# Antibody variants against a bacterial DUF302 protein

The target was a bacterial DUF302 domain-containing protein. Its binding site consisted mainly of two helical stretches, rich in glutamate, joined by a short loop.

Target sequence: MELGIGTTLTADFDDAVARTRAALQEQGFGVLTEIDLQTTLKEKIGADLDRYLILGACNPGLANRAVGADPQIGLLLPCNVVVRSEGSSAVVVEAMNPQLMVEVTGNPELAAVAEEAAGLLRAAVGSLTS

The starting binder was an antibody Fv: VH: QVQLQESGPGLVKPSETLSLTCTVSGFSISIDFWHWVRQAPGKGLEWLGVISSKGKTFYNTPFTSRLTISVDTSKNQFSLKLSSVTAADTAVYYCARSKGTYLLHWGQGTLVTVSS VL: EIVLTQSPDFQSVTPKEKVTITCRASQSVSDILHWYQQKPDQSPKLLIKHASELLSGIPSRFSGSGSGTDFTLTINSLEAEDAATYYCQQGYSKLLTFGQGTKLEIK

Predicted structure:
């Protein structure tokens, strides 16, 4: 099983982030949380990371069904989408693979929600290269 | 390379318990979901239920009082028990594997006849 | 319970013709609708998952479409080996259901 659903763009980082937000929104995922990991680790411990942004994406209908199926699932929510630099012009965009919810919990009630979420995230990520 | 094989008695008397085992090879039963599906002669497919490797089960509504599905990870097997059988339970019984909502790997099926 | 109604129940077809089988769900199943082929005396074989995703090794003459409540399986140029019964299955509900099946025979 793949950890993420992702692609690599040749793009400016800020442009890649803006396009990722728009692609997620087209598929019903709003960004609820955001962690600028590069800036945070530089400030906290002086680390030198390339740009690394974690977007907490949420489709409310799917999230509601997931919590209804398994209240503990919030430990794996929201669906994180990472946008990170790789070299001077490559930007990697990866969404967490929702099938991990099913694999980790062993709960078959999550199977449909995870497959729907994965389909929407593949569509979002796929639109970035078209 | 993943193979599932049903085994058990082909003839069961009315009112007794139908008992089948599915042996899984080429894959660990400690992962994914394990289903039983049946097909009466000349009829369509009927989903019976599912068990996860962690023992969580869901049964089709008509079978909730008669059906037990269990897993034995040490033998890489899962099983079906259907109590109080009648002629209506005569069918080919399949075991199957899924990672999600679709049944990817199927056993070859075993016919169980309920008859006096 | 989500009921899947297939159409037609039976169809006698000529090789090389296009065949269309439909599956209608009693409520929306999103794209969580899968198609199986069952040849005589064999176990079912998954052909298409998520309405339109062809499994590896399945001939390209098979295709699927639809979302929500209305789904279609298409065989673009029927071959003799395609004589079989076809089933749709939804996994949107935790209680999986199958359509009643569509039997294809060769004329």
């Amino acid at each position: 099983m793949e950890l993420g659903i992702g692609t690599t763009l040749t793009a400016d980082f800020d442009d890649a982030v803006a396009r990722t937000r728009a692609a997620l929104q087209e598929q019903g995922f709003g960004v609820l949380t955001e962690i600028d990991l590069q800036t945070t680790l530089k400030e906290k411990i002086g680390a030198d990371l390339d740009r690394y942004l974690i977007l907490g994406a949420c489709n409310p209908g799917l999230a509601n069904r997931a919590v209804g199926a398994d209240p503990q699932i919030g430990l794996l929510l929201p669906c994180n989408v990472v946008v990170r630099s790789e070299g001077s012009s490559a930007v990697v965009v990866e969404a967490m693979n929702p099938q991990l919810m099913v694999e980790v919990t062993g709960n078959p009630e999550l199977a449909a929600v995870a497959e729907e979420a994965a389909g929407l995230l593949r569509a979002a990520v796929g639109s970035l290269t078209s | 390379q993943v193979q599932l094989q049903e085994s058990g008695p082909g003839l069961v008397k009315p009112s007794e318990t139908l008992s089948l085992t599915c042996t899984v090879s080429g894959f660990s039963i400690s992962i994914d979901f394990w289903h039983w599906v049946r097909q009466a002669p000349g009829k369509g497919l009927e989903w019976l239920g599912v068990i996860s490797s962690k023992g969580k089960t869901f049964y089709n509504t008509p079978f909730t009082s008669r059906l037990t599905i269990s897993v034995d990870t040490s033998k890489n097997q899962f099983s079906l028990k259907l109590s109080s059988v009648t002629a209506a339970d005569t069918a080919v019984y399949y075991c199957a594997r899924s990672k999600g909502t679709y049944l990817l790997h199927w056993g070859q099926g075993t016919l169980v006849t309920v008859s006096s | 319970e989500i009921v899947l109604t297939q159409s037609p129940d039976f169809q006698s077809v000529t090789p090389k013709e296009k065949v269309t089988i439909t599956c209608r769900a009693s409520q929306s199943v999103s794209d969580i609708l899968h198609w199986y082929q069952q040849k005589p005396d064999q176990s079912p074989k998954l052909l298409i998952k998520h309405a339109s995703e062809l499994l590896s090794g399945i001939p390209s003459r098979f295709s699927g479409s639809g979302s929500g409540t209305d789904f279609t399986l298409t065989i673009n140029s029927l071959e003799a080996e395609d004589a079989a019964t076809y089933y749709c299955q939804q996994g949107y509900s935790k209680l999986l259901t199958f359509g009643q099946g569509t039997k294809l025979e060769i004329k």

Numbering runs sequentially along each chain rather than following an antibody scheme. All structures and binding outcomes here were computed by a prediction model, not measured.

At the start, VH Phe33 and the CDR-H2 loop gathered around the target's Gly106, Asn107 and Pro108. VH Thr101 and VL His50 hydrogen-bonded to target Glu115, VL Lys94 formed a salt bridge with target Glu109, and VL Ile32 and Tyr92 lay against target Glu116.

## 1. VH Thr101Arg

VH Thr101Arg, in CDR-H3, was predicted to be strongly deleterious. Threonine had fitted against target Ala111, Ala112 and Glu115, hydrogen-bonding to the glutamate through both backbone and side chain. With arginine, no reliable complex emerged. Despite its complementary charge, arginine was probably too long for a position so close to the helix. The starting design was retained.

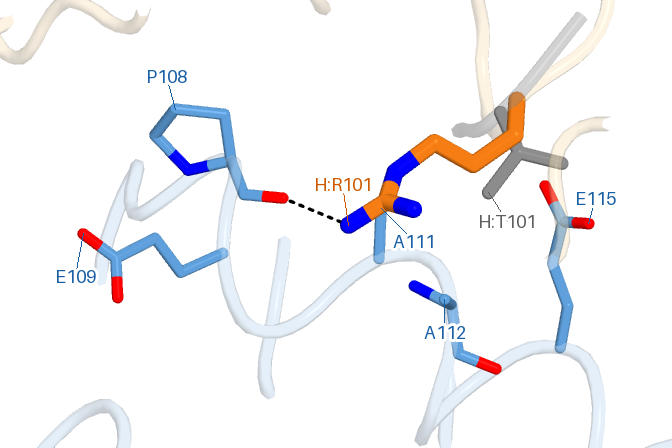
VH Thr101Arg near target Ala111, Ala112 and Glu115, with the old side chain in gray, the new in orange and target residues in blue. Throughout, dashed lines are the polar contacts of just the one model drawn; the text counts only contacts that most of the models share.

## 2. VH Ser30Gly

The variant with VH Ser30Gly, in CDR-H1, was superior by the score and became the best design so far. Neither residue made lasting contact with the target, so the contacts did not explain the gain. Glycine may have let the loop adopt a more suitable backbone shape.

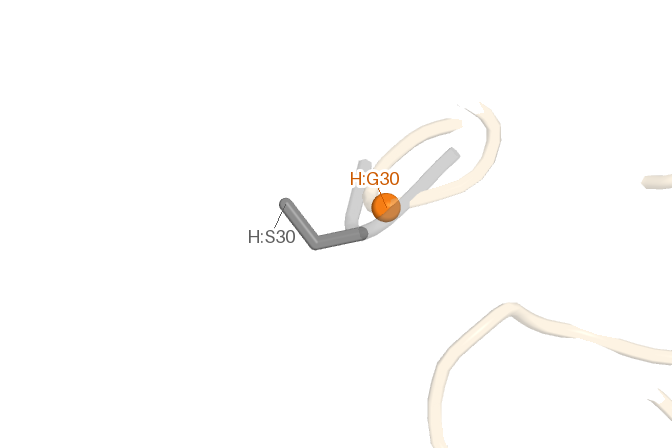
VH Ser30Gly, with no target residue near enough to be drawn.

## 3. VL Ile32Leu

In CDR-L1, VL Ile32Leu was predicted to be deleterious and was set aside. Isoleucine had rested against target Glu116, and leucine reached target Ala112 as well. The two side chains have the same size but branch at different carbons. The contacts gave no clear reason for the decline: touching more of the target did not guarantee a better design.

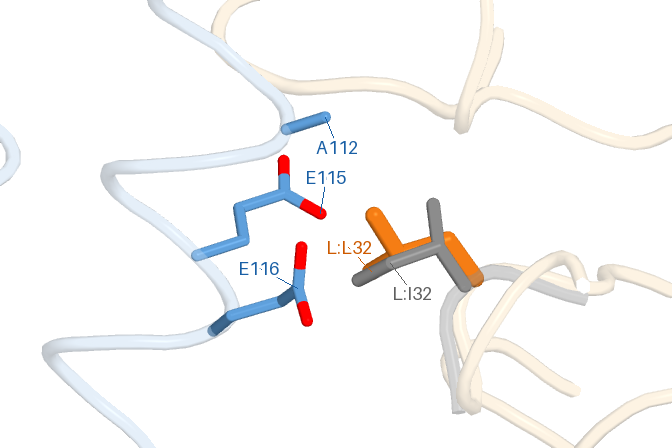
VL Ile32Leu beside target Ala112, Glu115 and Glu116.

## 4. VH Phe33Tyr and VH Lys56Arg

Pairing VH Phe33Tyr with VH Lys56Arg gave a variant far inferior by the score, and neither swap was kept. In CDR-H1, the phenylalanine had covered target Val102, Gly106, Asn107 and Pro108, while the CDR-H2 lysine had touched target Asn107. The variant could not be placed on the target with confidence. Burying tyrosine's hydroxyl against a largely nonpolar patch may have been costly, but the swaps were not tested separately.

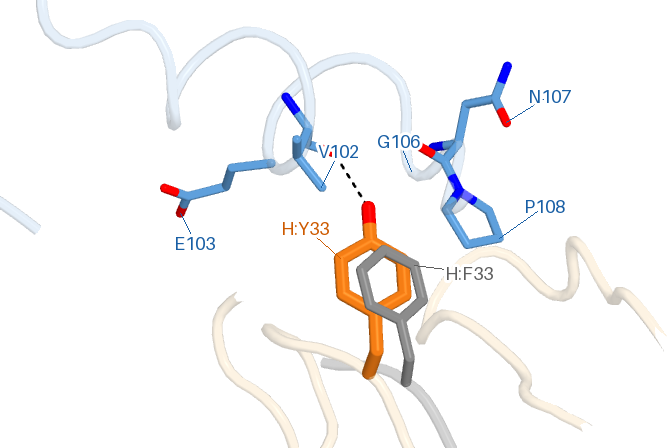
VH Phe33Tyr with target Val102, Gly106, Asn107 and Pro108.

## 5. VH Phe33Leu and VL Leu96Tyr

Together, VH Phe33Leu and VL Leu96Tyr were predicted to be beneficial, and both were carried forward. VH Leu33 kept the hydrophobic contacts with target Val102 and Pro108 but gave up Gly106 and Asn107. In CDR-L3, the new tyrosine just grazed target Ala111, where leucine had made no consistent contact.

Neighbors shifted too. VH Lys54 traded a hydrogen bond to the backbone of target Val104 for contact with Gly106, VL Ile32 reached target Ala112, and VL Ser30 stopped leaning on target Glu116. The Fv may have settled into a better fit, though neither swap could be credited alone.

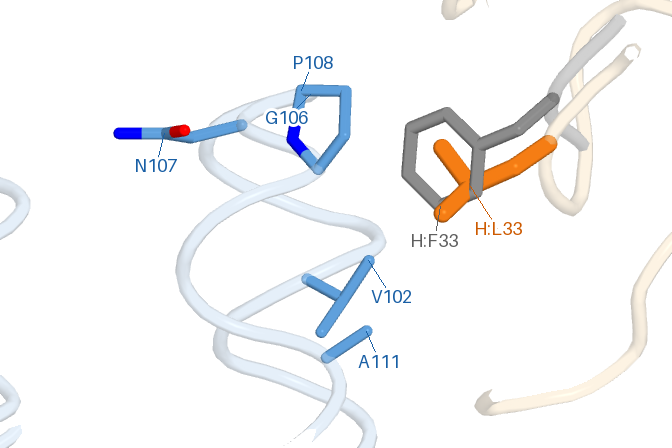
VH Phe33Leu with target Val102, Gly106, Asn107 and Pro108.

## 6. VH Lys54Leu and VH Gly100Ser

A strongly deleterious effect was predicted for VH Lys54Leu with VH Gly100Ser, so both were dropped. The CDR-H2 lysine had lain along target Thr105 and Gly106, whereas leucine met only Gly106. In CDR-H3, glycine had brushed target Gln99, Ala111 and Glu115. Serine gained a hydrogen bond to that glutamate, but VH Thr101 lost its own bonds and packing there. This rearrangement, the removal of a positive charge near an acidic surface, or both could have been responsible.

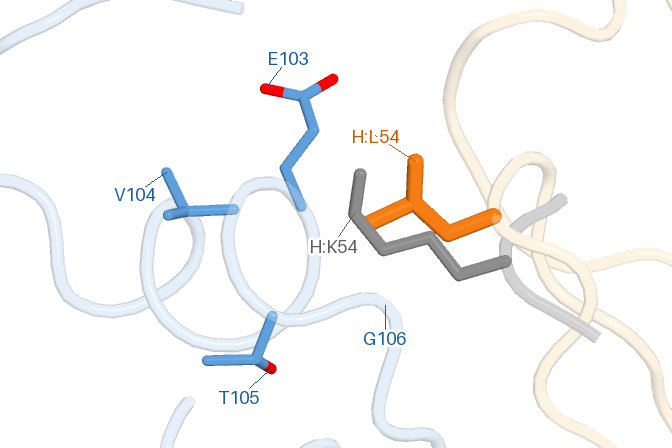
VH Lys54Leu alongside target Glu103, Val104, Thr105 and Gly106.

## 7. VH Leu33Ile and VH Ser52Arg

By the score, VH Leu33Ile with VH Ser52Arg was far inferior to the best design so far, which stood. Leucine had contacted target Val102 and Pro108, and the CDR-H2 serine had sat against target Gly106, hydrogen-bonded to its backbone. No trustworthy binding arrangement was found afterward. Arginine plausibly overfilled the serine's space, although isoleucine's different branching may also have mattered.

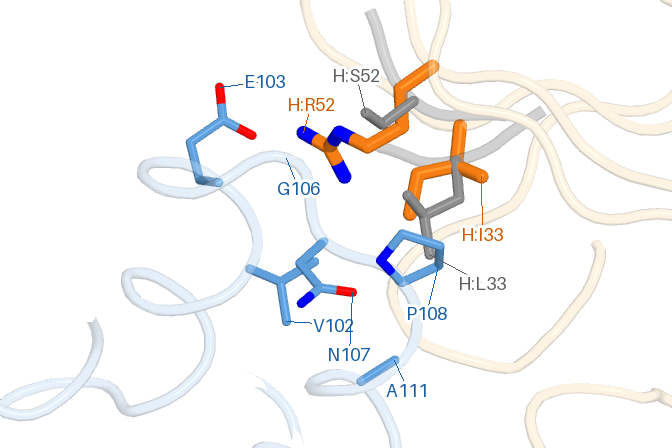
VH Ser52Arg and VH Leu33Ile near target Val102, Gly106 and Pro108.

## 8. VH Phe58Val and VL Ile32Leu

VH Phe58Val combined with VL Ile32Leu was superior by the score and became the best design so far. In CDR-H2, phenylalanine had touched target Pro108 and Glu109, and the smaller valine kept only the proline. VL Leu32 added target Glu115 to isoleucine's contacts with Ala112 and Glu116.

The same VL swap had been inferior alone in variant 3. Either valine outweighed its cost, or the changed surroundings now suited leucine.

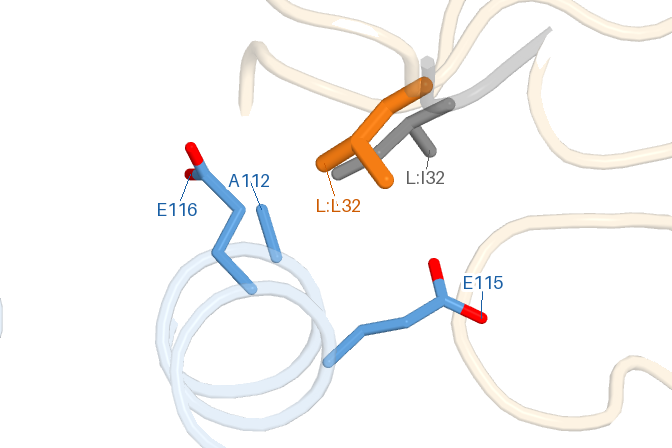
VL Ile32Leu facing target Ala112, Glu115 and Glu116.

## 9. VH Ser52Thr

The swap VH Ser52Thr was predicted to be deleterious, and serine stayed. Threonine preserved the contact and backbone hydrogen bond with target Gly106 and also reached Pro108. However, VH Leu33 lost target Val102, and VH Asp32 no longer lay near target Glu103. The extra methyl group may have nudged CDR-H1 away, consistent with there being little spare room at this position.

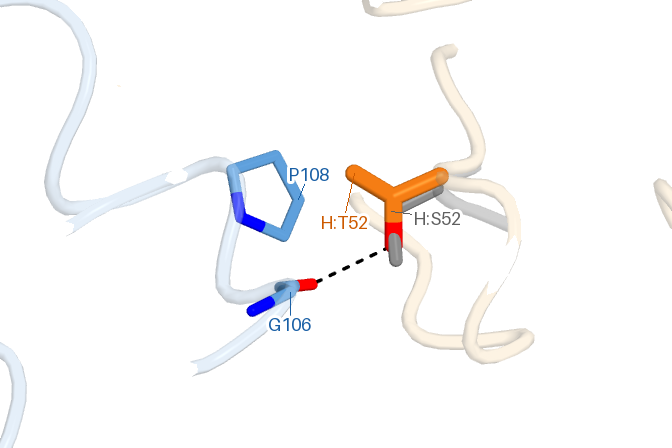
VH Ser52Thr next to target Gly106 and Pro108.

## 10. VL Tyr92Arg

VL Tyr92Arg, in CDR-L3, was predicted to be neutral and was not adopted. Tyrosine had rested against target Arg65 and Glu116. Arginine formed a salt bridge with the glutamate but still touched Arg65, bringing two positive charges together. The attraction and repulsion may have roughly canceled.

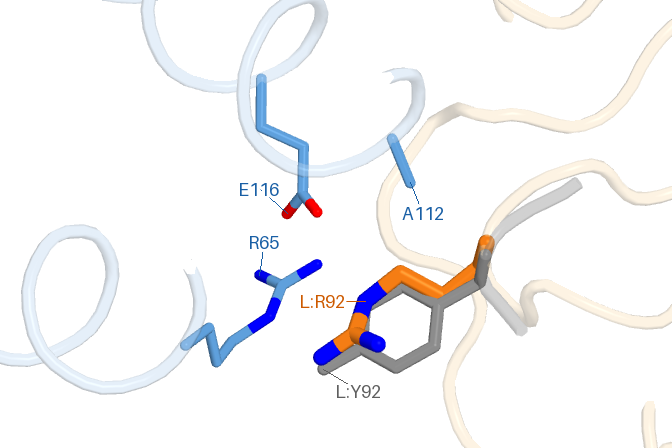
VL Tyr92Arg with target Arg65, Ala112 and Glu116.

## 11. VH Gly100Ala

With VH Gly100Ala the score was essentially unchanged, and glycine was retained. Glycine had only skimmed target Ala111 and Glu115. Alanine settled against Glu115, while VH Thr101 lost its hydrogen bonds and packing with that residue. The new contact may have compensated. Variant 6 had lost the same interactions, so their loss alone seemed insufficient to explain its steep decline.

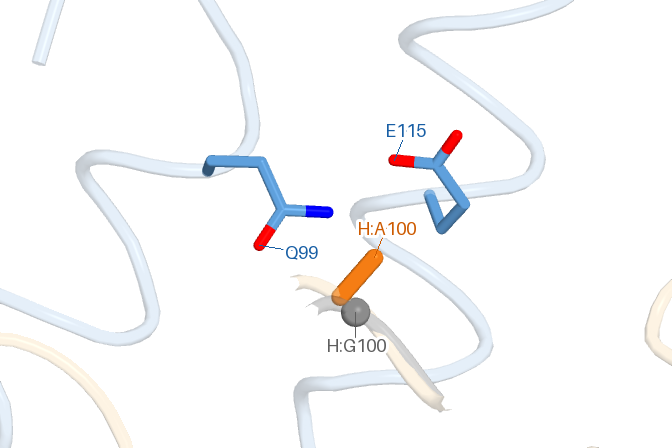
VH Gly100Ala near target Gln99 and Glu115.

## 12. VH Lys99Arg and VH Thr101Leu

The CDR-H3 swaps VH Lys99Arg and VH Thr101Leu were jointly predicted to be strongly deleterious and were discarded. Lysine had made only glancing contact with target Glu115, whereas threonine had hydrogen-bonded to it and fitted against Ala111 and Ala112. The resulting complex was too uncertain to interpret. Taken with variant 1, this suggested a need for a small polar residue at VH position 101, though VH Arg99 may have contributed.

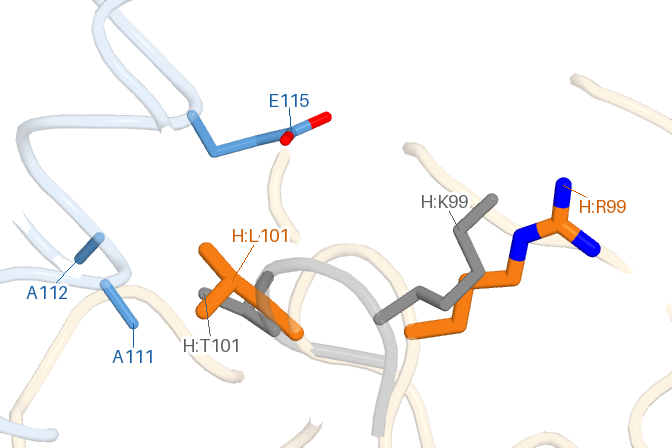
VH Thr101Leu and VH Lys99Arg by target Ala111, Ala112 and Glu115.

## 13. VH Leu33Pro

VH Leu33Pro was far inferior by the score, so leucine remained. Proline made no stable target contact, abandoning Val102 and Pro108. VH Ser52 picked up contact with target Pro108, and VH Asp32 no longer sat near target Glu103. Proline probably lacked the reach to cover the hydrophobic patch, and its rigid backbone may have distorted CDR-H1.

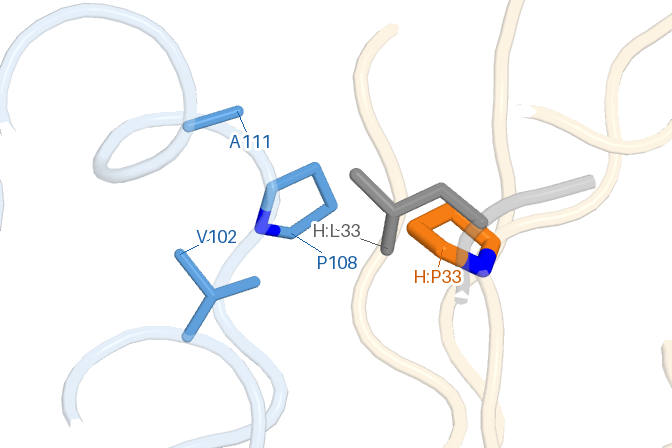
VH Leu33Pro with target Val102, Pro108 and Ala111.

## 14. VH Asp32His

The prediction for VH Asp32His, in CDR-H1, was neutral, leaving the best design so far unchanged. Aspartate had placed a negative charge near target Glu103. Histidine removed that pairing and made a backbone hydrogen bond with the same residue. The lack of benefit suggested that the repulsion had been mild, perhaps because water screened it.

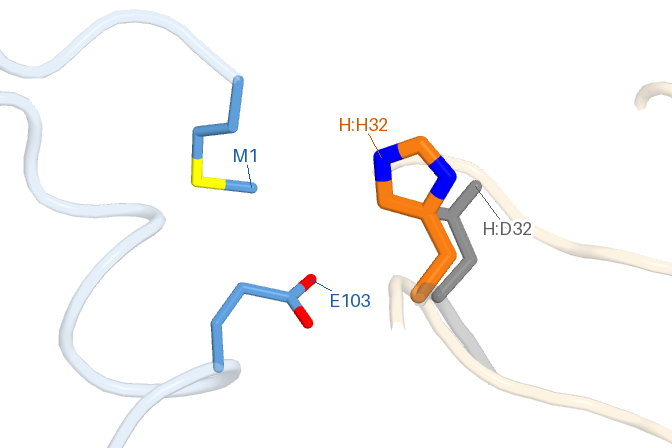
VH Asp32His beside target Met1 and Glu103.

## 15. VH Ile29Ser and VH Lys56Arg

A variant carrying VH Ile29Ser and VH Lys56Arg was about level by the score and was not taken forward. Neither residue at VH position 29, in CDR-H1, engaged the target steadily. Arginine kept lysine's hydrogen bond to the backbone of target Thr105 and its contacts with Gly106 and Asn107, adding a salt bridge to Asp70.

Meanwhile, VH Ile31 reached target Met1, VH Asp32 left target Glu103, and VH Leu33 lost target Val102, so gains and losses may have balanced. Tolerance of arginine here pointed toward VH Tyr33 as the problem in variant 4, although the backgrounds differed.

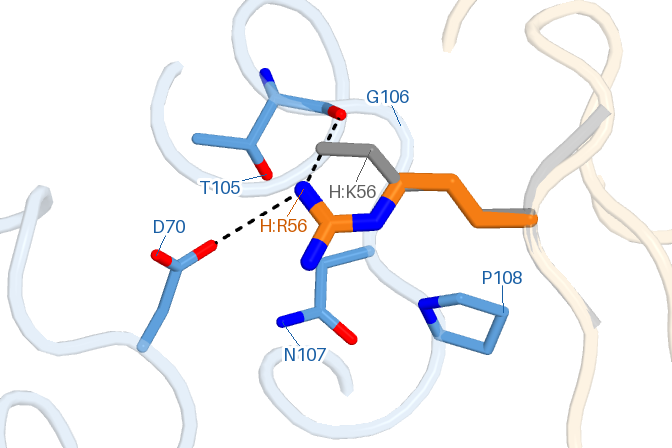
VH Lys56Arg with target Asp70, Thr105, Gly106 and Asn107.

## 16. VH Val58Tyr and VL Leu32Ile

VH Val58Tyr together with VL Leu32Ile was predicted to be deleterious, and neither was kept. Tyrosine retained valine's contact with target Pro108, lay against Glu109 and hydrogen-bonded to Asn107 and Glu109. VH Lys56 shifted onto target Pro108, losing its bond to Thr105 and its contact with Gly106. VL Ile32 held target Ala112 and Glu116 but lost Glu115. The bulky ring may have displaced its neighbor, but its effect could not be separated from the VL swap.

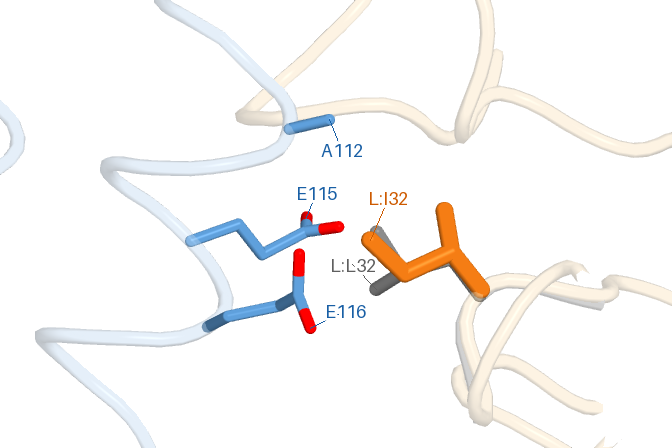
VL Leu32Ile against target Ala112, Glu115 and Glu116.

## The best design and what the target wanted

Variant 8 was the overall best, far superior to the start by the score and with a confidently predicted interface. It carried VH Ser30Gly, Phe33Leu and Phe58Val, with VL Ile32Leu and Leu96Tyr.

Final sequence: VH: QVQLQESGPGLVKPSETLSLTCTVSGFSIGIDLWHWVRQAPGKGLEWLGVISSKGKTVYNTPFTSRLTISVDTSKNQFSLKLSSVTAADTAVYYCARSKGTYLLHWGQGTLVTVSS VL: EIVLTQSPDFQSVTPKEKVTITCRASQSVSDLLHWYQQKPDQSPKLLIKHASELLSGIPSRFSGSGSGTDFTLTINSLEAEDAATYYCQQGYSKLYTFGQGTKLEIK

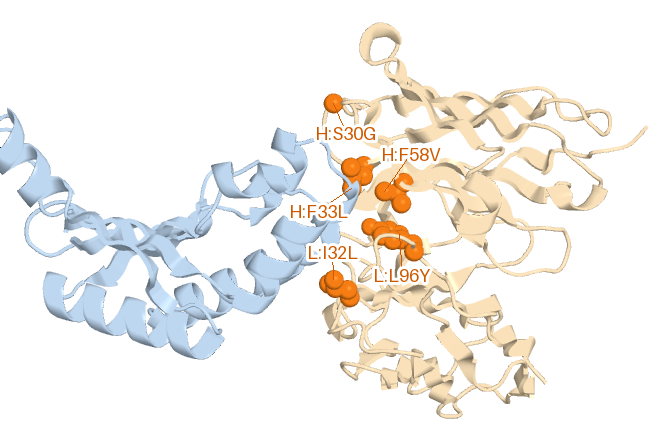
The whole final complex, with the target in pale blue, the binder in pale orange and side chains that differ from the start as orange spheres.

Around target Val102 and Pro108, the predictions favored modest aliphatic side chains: VH Leu33 touched both, and VH Val50 and Val58 met the proline. The stretch from target Thr105 to Asn107 suited a small hydrogen-bonding residue, VH Ser52, accompanied by the long, basic VH Lys54 and Lys56.

Along the acidic helix, the favored design offered small, polar VH Thr101 and hydrogen-bonding VL His50 to target Glu115, and positive VL Lys94 to target Glu109. VL Ser30, Leu32 and Tyr92 surrounded target Glu116. Away from the contacts, glycine was preferred at VH position 30. The other retained swaps were supported only in pairs.

The predictions argued against proline at VH position 33, and probably tyrosine too, and against larger side chains at VH positions 52 and 101. They gave no net reward for added salt bridges or hydrogen bonds that came with a nearby like charge or the loss of a neighbor's contacts.